Engineer: The target is guanylate kinase from Bacillota.

Target sequence: MKKGKFVIISGPSGVGKDTICDELVKKGVGRYSVSMTTRKKRSNEIEGISYFFVSKEEFKRHIEEDYFLEYAMYNGNYYGTPNEFIKETTNNGDNVIAVLEMNGAINAKKIFSNAITIFIMPPSFDELERRLRGRKSEDDNIISERLNIAKEEIKCKDKYDYIVINNTVDEAVLEIKNIINNC

Starting binder: QERREELLEEFIMLANGSIYVIRYAIYRLRRARRRGGPEEAEKIIEEARADLEELFELMAKVYRELARQ

Predicted starting complex, target first:
């Protein structure tokens, strides 16, 4: 049985990486890695699907137990990627799909020899800006900050194994599927 | 036909969530045996039972909708 791949998706906010990941899972390309968080579960969220929701005490215990591949604090809450799901799923021959930021992706590649890192690019900076401004729920200061963060992320794109441009979700998904099959 | 495929994918997603809940419970129970007493294990089992009950109810809803297609 050939081992599955740990497929790590990164890219700037607004590039469509979550949509691409959802479509990869829908088409049976891989299984999504469910993260663990200390923030409160919302009424529309489901344990084991959206996240595993745990206390800060339990999260810190899991850090001591080396339960996580990577973890970080964001907006006063911890988020972490469990090791066990990735190992078990890839050992069974299934691919794992995860969205990680750059440092997590680089560290994961060091830990998992079967990891593939993919950076999702927008077709252009102008298109990324149009996508972010189209949300209309955020003011110009927030959008400008996100665009600056995106510029910094894109400067590091060559640290990834592959770069995929999201012209359309279907094209991006097909390209990612081909990358996985040819590795 | 598109609707039927969406419902099947939703069912698969919920089934996978159930597997994840069980795997996490197993992990916690193994650690509880090493550190804690039966009270921690009972809490872990009850939390897993409650999470699985919610997922199972959602799967049952998807099944009823599939039967209408």
């Amino acid at each position: 049985m050939k081992k599955g791949k740990f497929v790590i998706i990164s890219g700037p906010s607004g590039v469509g990486k979550d949509t691409i990941c959802d479509e990869l899972v829908k088409k049976g390309v891989g299984r999504y890695s469910v993260s663990m968080t200390t923030r409160k579960k919302r009424s529309n969220e489901i344990e084991g699907i959206s996240y595993f929701f745990v206390s800060k005490e339990e999260f810190k215990r899991h850090i001591e137990e080396d339960y996580f591949l990577e973890y970080a604090m964001y907006n006063g809450n911890y988020y972490g990627t469990p090791n066990e799901f990735i190992k078990e799923t890839t050992n069974n021959g299934d691919n794992v799909i995860a969205v990680l930021e750059m440092n997590g992706a680089i560290n994961a590649k060091k830990i998992f020899s079967n990891a593939i890192t993919i950076f999702i690019m927008p077709p252009s900076f102008d298109e990324l800006e149009r996508r972010l401004r189209g949300r209309k729920s955020e003011d110009d200061n927030i959008i400008s900050e996100r665009l600056n963060i995106a510029k910094e992320e894109i400067k590091c794109k060559d640290k990834y194994d592959y770069i995929v441009i999201n012209n359309t979700v279907d094209e991006a998904v097909l390209e990612i599927k081909n990358i996985i099959n040819n590795c | 036909q598109e609707r039927r495929e969406e419902l099947l994918e939703e069912f698969i997603m919920l089934a996978n969530g159930s597997i994840y809940v069980i795997r996490y419970a197993i992990y916690r129970l193994r650690r509880a045996r090493r550190r804690g007493g039966p009270e921690e294990a009972e809490k872990i089992i009850e939390e897993a039972r409650a999470d699985l009950e919610e997922l199972f109810e959602l799967m049952a809803k998807v099944y009823r909708e599939l039967a209408r297609q």

Analyst: Every structure and binding effect here, however plausible, is computed rather than measured.

Engineer: The first trial is E9R, where binder E9 rests against target K26. Does it loosen the predicted hold?

Analyst: Yes, the predicted hold is weaker, and no reliable pose emerges. Arginine may repel the positive lysine. The starting design remains the reference.

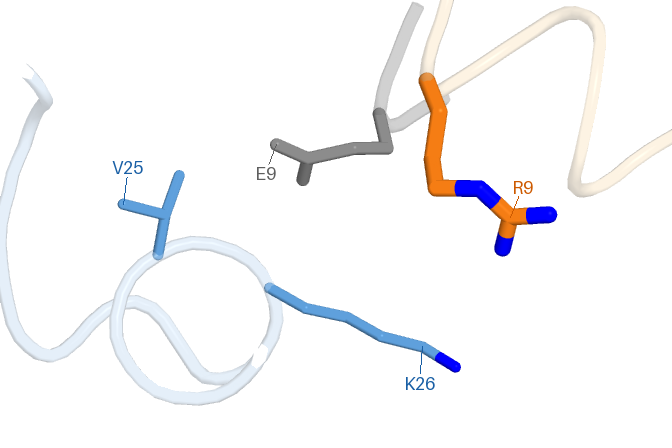
E9R near target V25 and K26, with the old side chain gray, the new one orange and target residues blue. Here and below, any dashes link polar atoms that lie close in one sampled model; only those that persist from model to model count as bonds in the text.

Engineer: Binder Y27 lies against target H62 and Y67 and hydrogen-bonds to E65. Is Y27N a help or a liability?

Analyst: A large predicted liability, with no trustworthy pose. Asparagine is probably too short to replace both the ring and its hydroxyl.

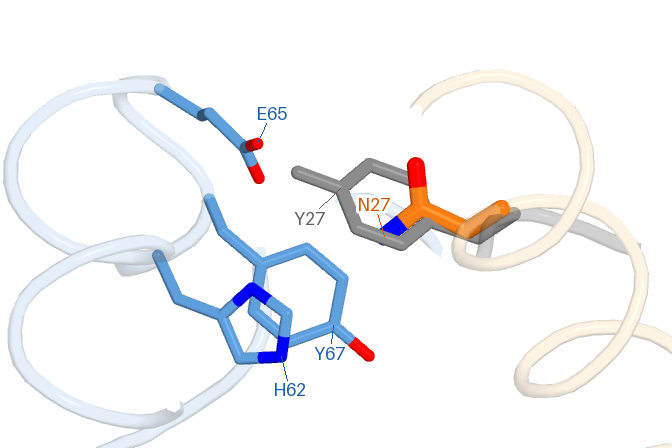
Y27N overlaid on the reference pose, near target H62, E65 and Y67.

Engineer: Binder R23 forms a salt bridge with target E88 and sits near the target's like-charged R31. Does R23K raise, lower or preserve predicted binding?

Analyst: It lowers it sharply, leaving the pose uncertain. Lysine keeps the charge, so the contacts offer no clear explanation.

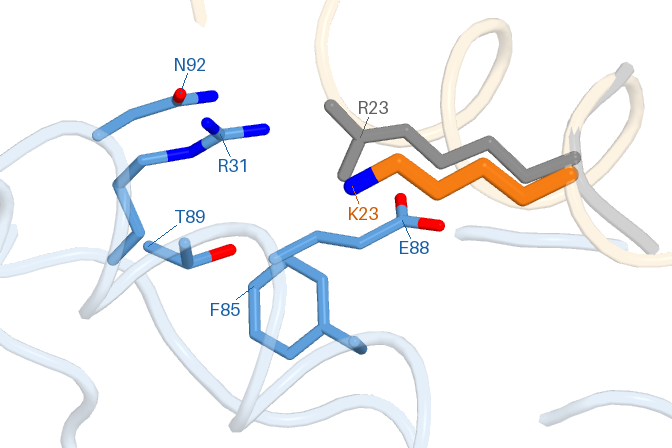
R23K overlaid on the reference pose, near target R31, F85 and E88.

Engineer: Binder R35 pairs with target E65 close to R61, and binder E54 pairs with target K41. Does R35D+E54D disrupt association?

Analyst: Yes, severely in the model, which finds no dependable pose. Reversing one charge and shortening another side chain could break both salt bridges, but their effects can't be separated.

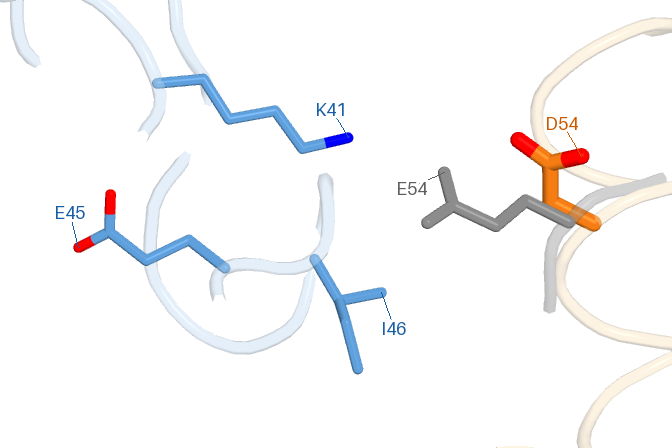
E54D overlaid on the reference pose, near target K41, E45 and I46.

Engineer: Binder Y24 nestles among target M36, F52, V54, H62 and Y67, hydrogen-bonding to E58 and H62. Does Y24Q bind more firmly than the reference?

Analyst: No, far less firmly by prediction, with no convincing pose. Glutamine probably cannot fill this largely hydrophobic pocket as a ring does.

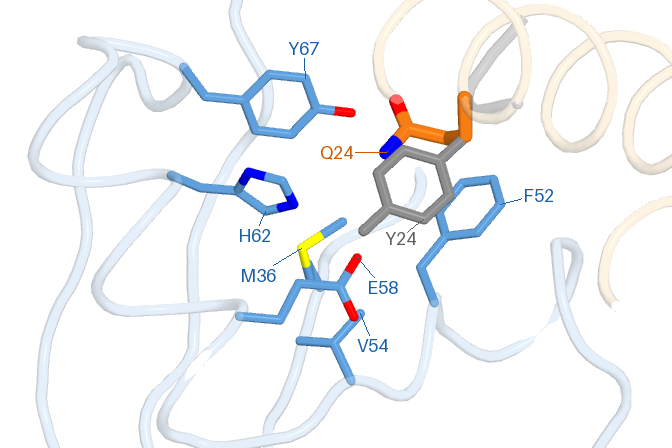
Y24Q overlaid on the reference pose, near target M36, F52, V54, E58, H62 and Y67.

Engineer: Does Y27H, replacing the tyrosine that meets target H62, E65 and Y67, weaken the hold?

Analyst: Yes, the computed hold is much weaker and the pose unresolved. The smaller ring may not span those partners.

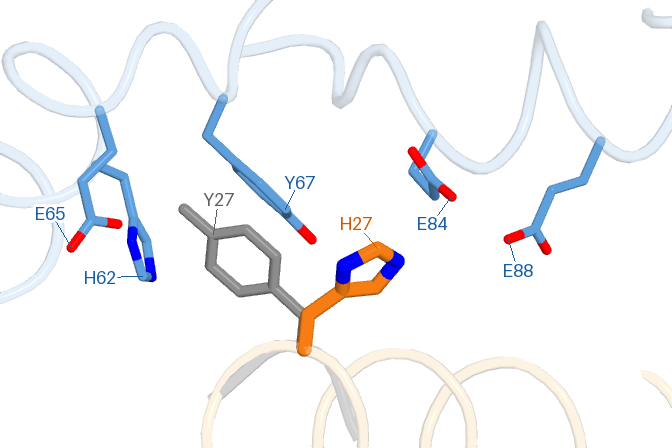
Y27H overlaid on the reference pose, near target H62, E65 and Y67.

Engineer: Does E9W, at the glutamate touching target K26, help or hurt?

Analyst: It improves predicted binding. Tryptophan covers target V25 as well as K26, although binder Y24 loses touch with target V54. The broad ring likely suits valine and the hydrocarbon stem of lysine. This becomes the reference.

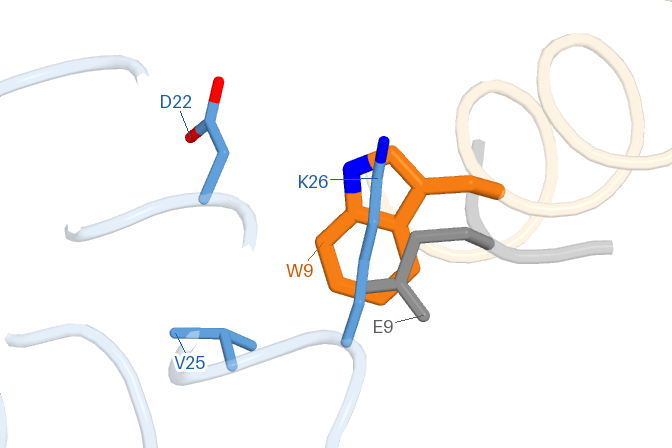
E9W near target D22, V25 and K26.

Engineer: Binder Y20 hydrogen-bonds to the backbone of target Y32 and contacts V34, F52 and F85. Which way does Y20R move binding?

Analyst: Strongly upward, in the prediction. Arginine keeps V34 and F52, gives up Y32 and F85, and hydrogen-bonds to the backbone of target G48. Its long stem seems to preserve packing while its tip reaches a new part of the loop. Y20R joins E9W in the reference.

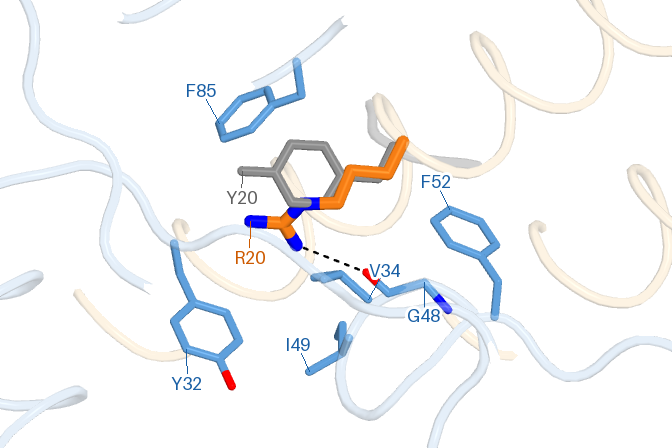
Y20R near target Y32, V34, G48, F52 and F85.

Engineer: Binder L55, on the second helix, sits against target I46 and I49. Does L55Y disturb association?

Analyst: Yes, predicted association suffers badly, and no pose is reliable. Tyrosine may be too bulky beside these loop isoleucines.

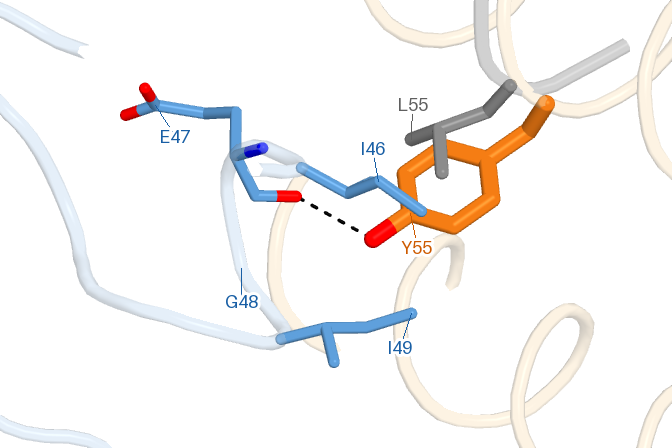
L55Y near target I46 and I49.

Engineer: Y24Q+Y27V replaces the tyrosine in the target's M36 and F52 pocket and the one beside E65. Is the target held more firmly?

Analyst: No, much less firmly in the model, with the placement uncertain. Losing both rings probably removes considerable packing. Y24Q was already costly alone, so valine's share is unknown.

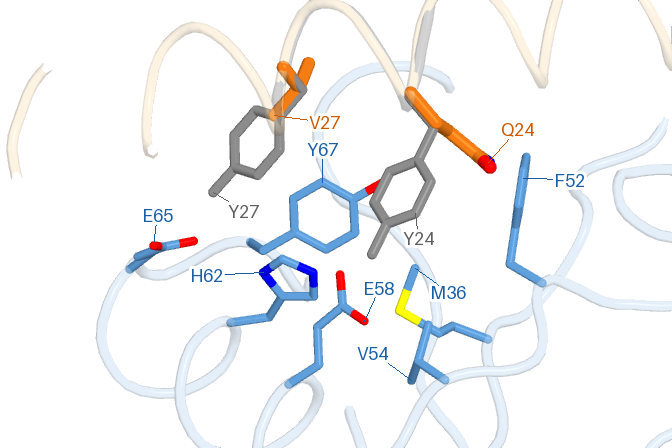
Y24Q+Y27V overlaid on the reference pose, near target M36, F52, H62, E65 and Y67.

Engineer: On the current reference, Y27 still meets target H62, E65 and Y67. Does Y27H reduce the hold here?

Analyst: Yes, the predicted hold is reduced, though less drastically than before. Histidine retains only Y67. Binder R31 gains a salt bridge with target E65, and binder R35 leaves target R61, but this apparently cannot replace tyrosine's reach.

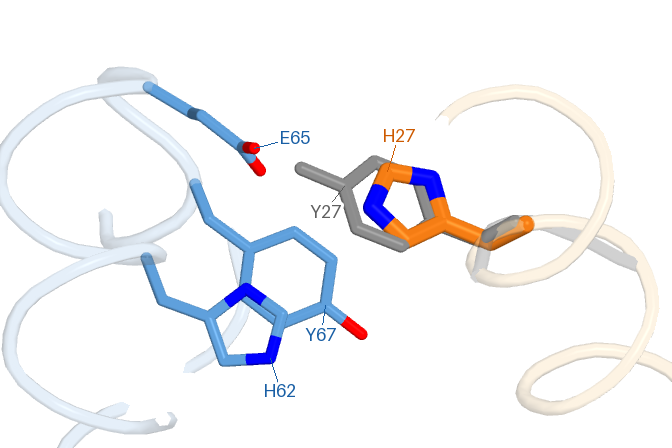
Y27H near target H62, E65 and Y67.

Engineer: Binder R23 pairs with target E88, while binder R35 now lies against the like-charged target R61. Is R23N+R35D a gain or a liability?

Analyst: Neither; it is predicted to be about neutral. Neither new residue makes a steady contact, but binder R31 pairs with target E65, and binder E40 with target R61. Those bridges may offset the loss of E88. The reference stays.

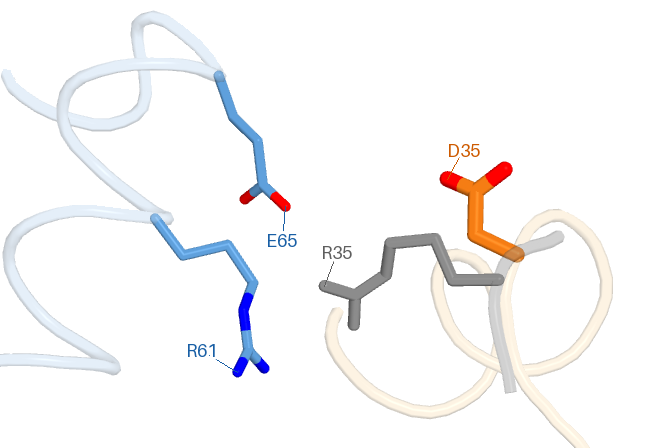
R35D near target R61 and E65.

Engineer: Binder M13 only grazes target I49. Does M13L raise, lower or preserve binding?

Analyst: It lowers predicted binding. Leucine grazes I49 too, so the contacts don't explain the drop.

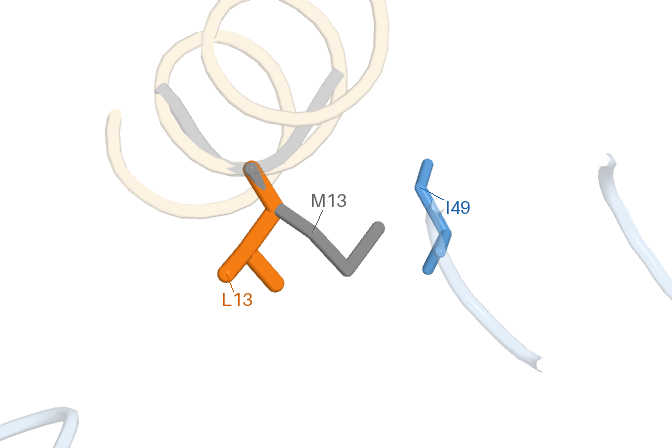
M13L near target I49.

Engineer: M13K+D51H changes that methionine near target I49, plus binder D51, which touches the like-charged target E47. Is association disrupted?

Analyst: No, the model has it promoted. K13 forms a salt bridge with target D22, and binder W9 gains a hydrogen bond to D22. H51 keeps the E47 contact without the negative charge. Both a new attraction and relieved repulsion could contribute, and neither change is isolated. Both enter the reference.

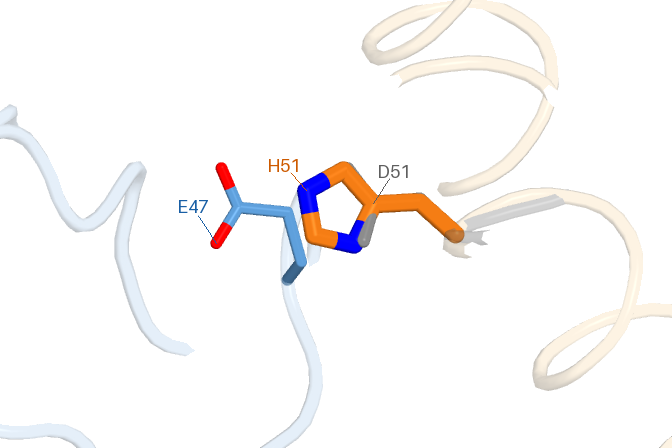
D51H near target E47.

Engineer: Binder R28 pairs with target E58, and binder R31 leans on target E65. Does R28F+R31E give firmer binding?

Analyst: No, far weaker predicted binding, without a credible pose. Phenylalanine cannot form the salt bridge, and glutamate may repel E65. Either or both could be responsible.

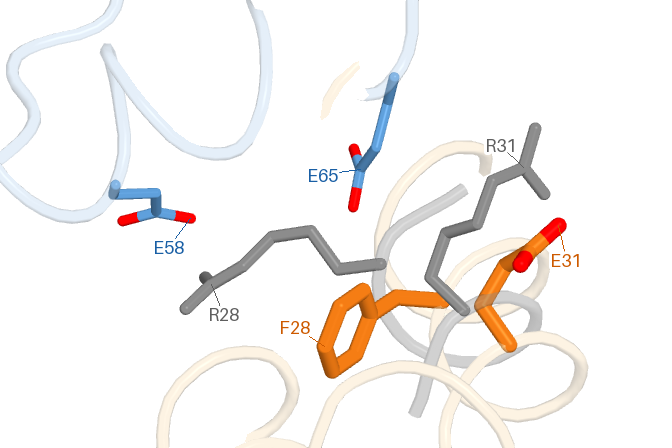
R28F+R31E overlaid on the reference pose, near target E58 and E65.

Engineer: Binder E10 has no steady target contact. Does E10F loosen the hold?

Analyst: No, the computed hold is about the same. Phenylalanine just brushes target I46, and binder W9 settles against target D22, probably too little to matter. The change isn't kept.

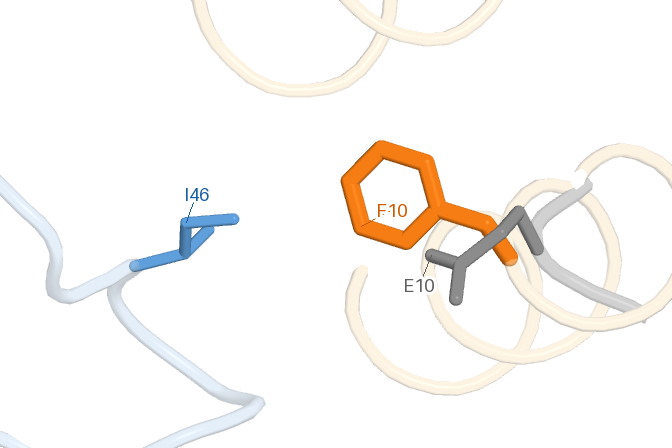
E10F near target I46.

Engineer: Binder Y24 contacts target M36, F52, V54, H62 and Y67, with hydrogen bonds to E58 and H62. Is Y24I beneficial or harmful?

Analyst: Very harmful to predicted binding. Isoleucine touches only F52 and loses both hydrogen bonds, although binder R31 gains a bridge to target E65. Together with Y24Q, this suggests the pocket needs tyrosine's combination of ring and hydroxyl.

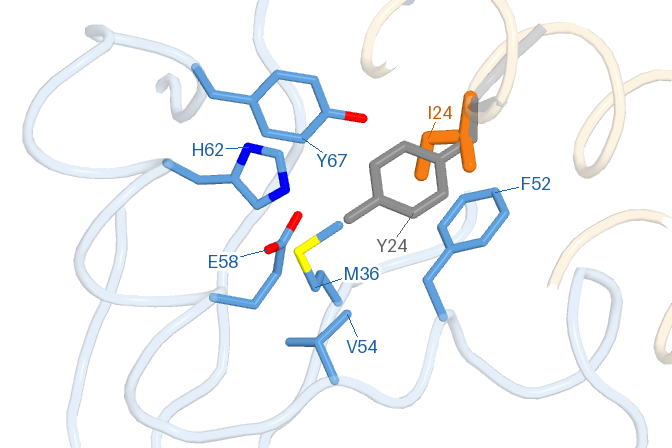
Y24I near target M36, F52, V54, E58, H62 and Y67.

Engineer: Which design comes out best overall?

Analyst: The one carrying E9W+M13K+Y20R+D51H. It is predicted to bind far better than the start, with a confidently modelled interface.

Final binder: QERREELLWEFIKLANGSIRVIRYAIYRLRRARRRGGPEEAEKIIEEARAHLEELFELMAKVYRELARQ

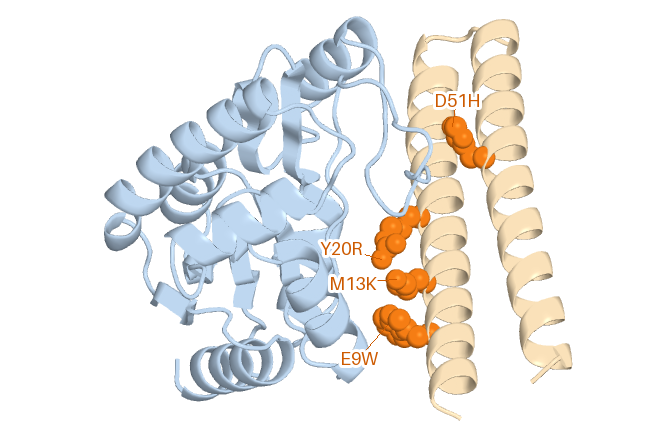
The final complex, with the target pale blue, the binder pale orange and side chains that differ from the start as orange spheres.

Engineer: What does this target want from a binder?

Analyst: The predictions favor two tyrosines on the first helix: Y24 in the pocket around target M36 and F52, and Y27 against target H62, E65 and Y67. They also favor arginine at binder position 20, crossing target V34 and F52 to reach the G48 backbone, and tryptophan at 9, over target V25 and K26. Binder L14, L55 and L58 supply aliphatic packing against the loop bearing target I46 and I49.

Around these, the modelled charges are mostly complementary: binder K13 with target D22, R28 with E58, and E54 with K41, while binder H51 avoids placing an acid beside target E47. Evidence for these comes only from paired changes. Binder R23 and R35 can be replaced together at little predicted cost, with other bridges forming, yet R23K alone fares poorly.

The predictions argue against smaller residues at binder positions 24 and 27, tyrosine at 55, arginine at 9, leucine at 13, and removing the positive charges at 28 and 31 together.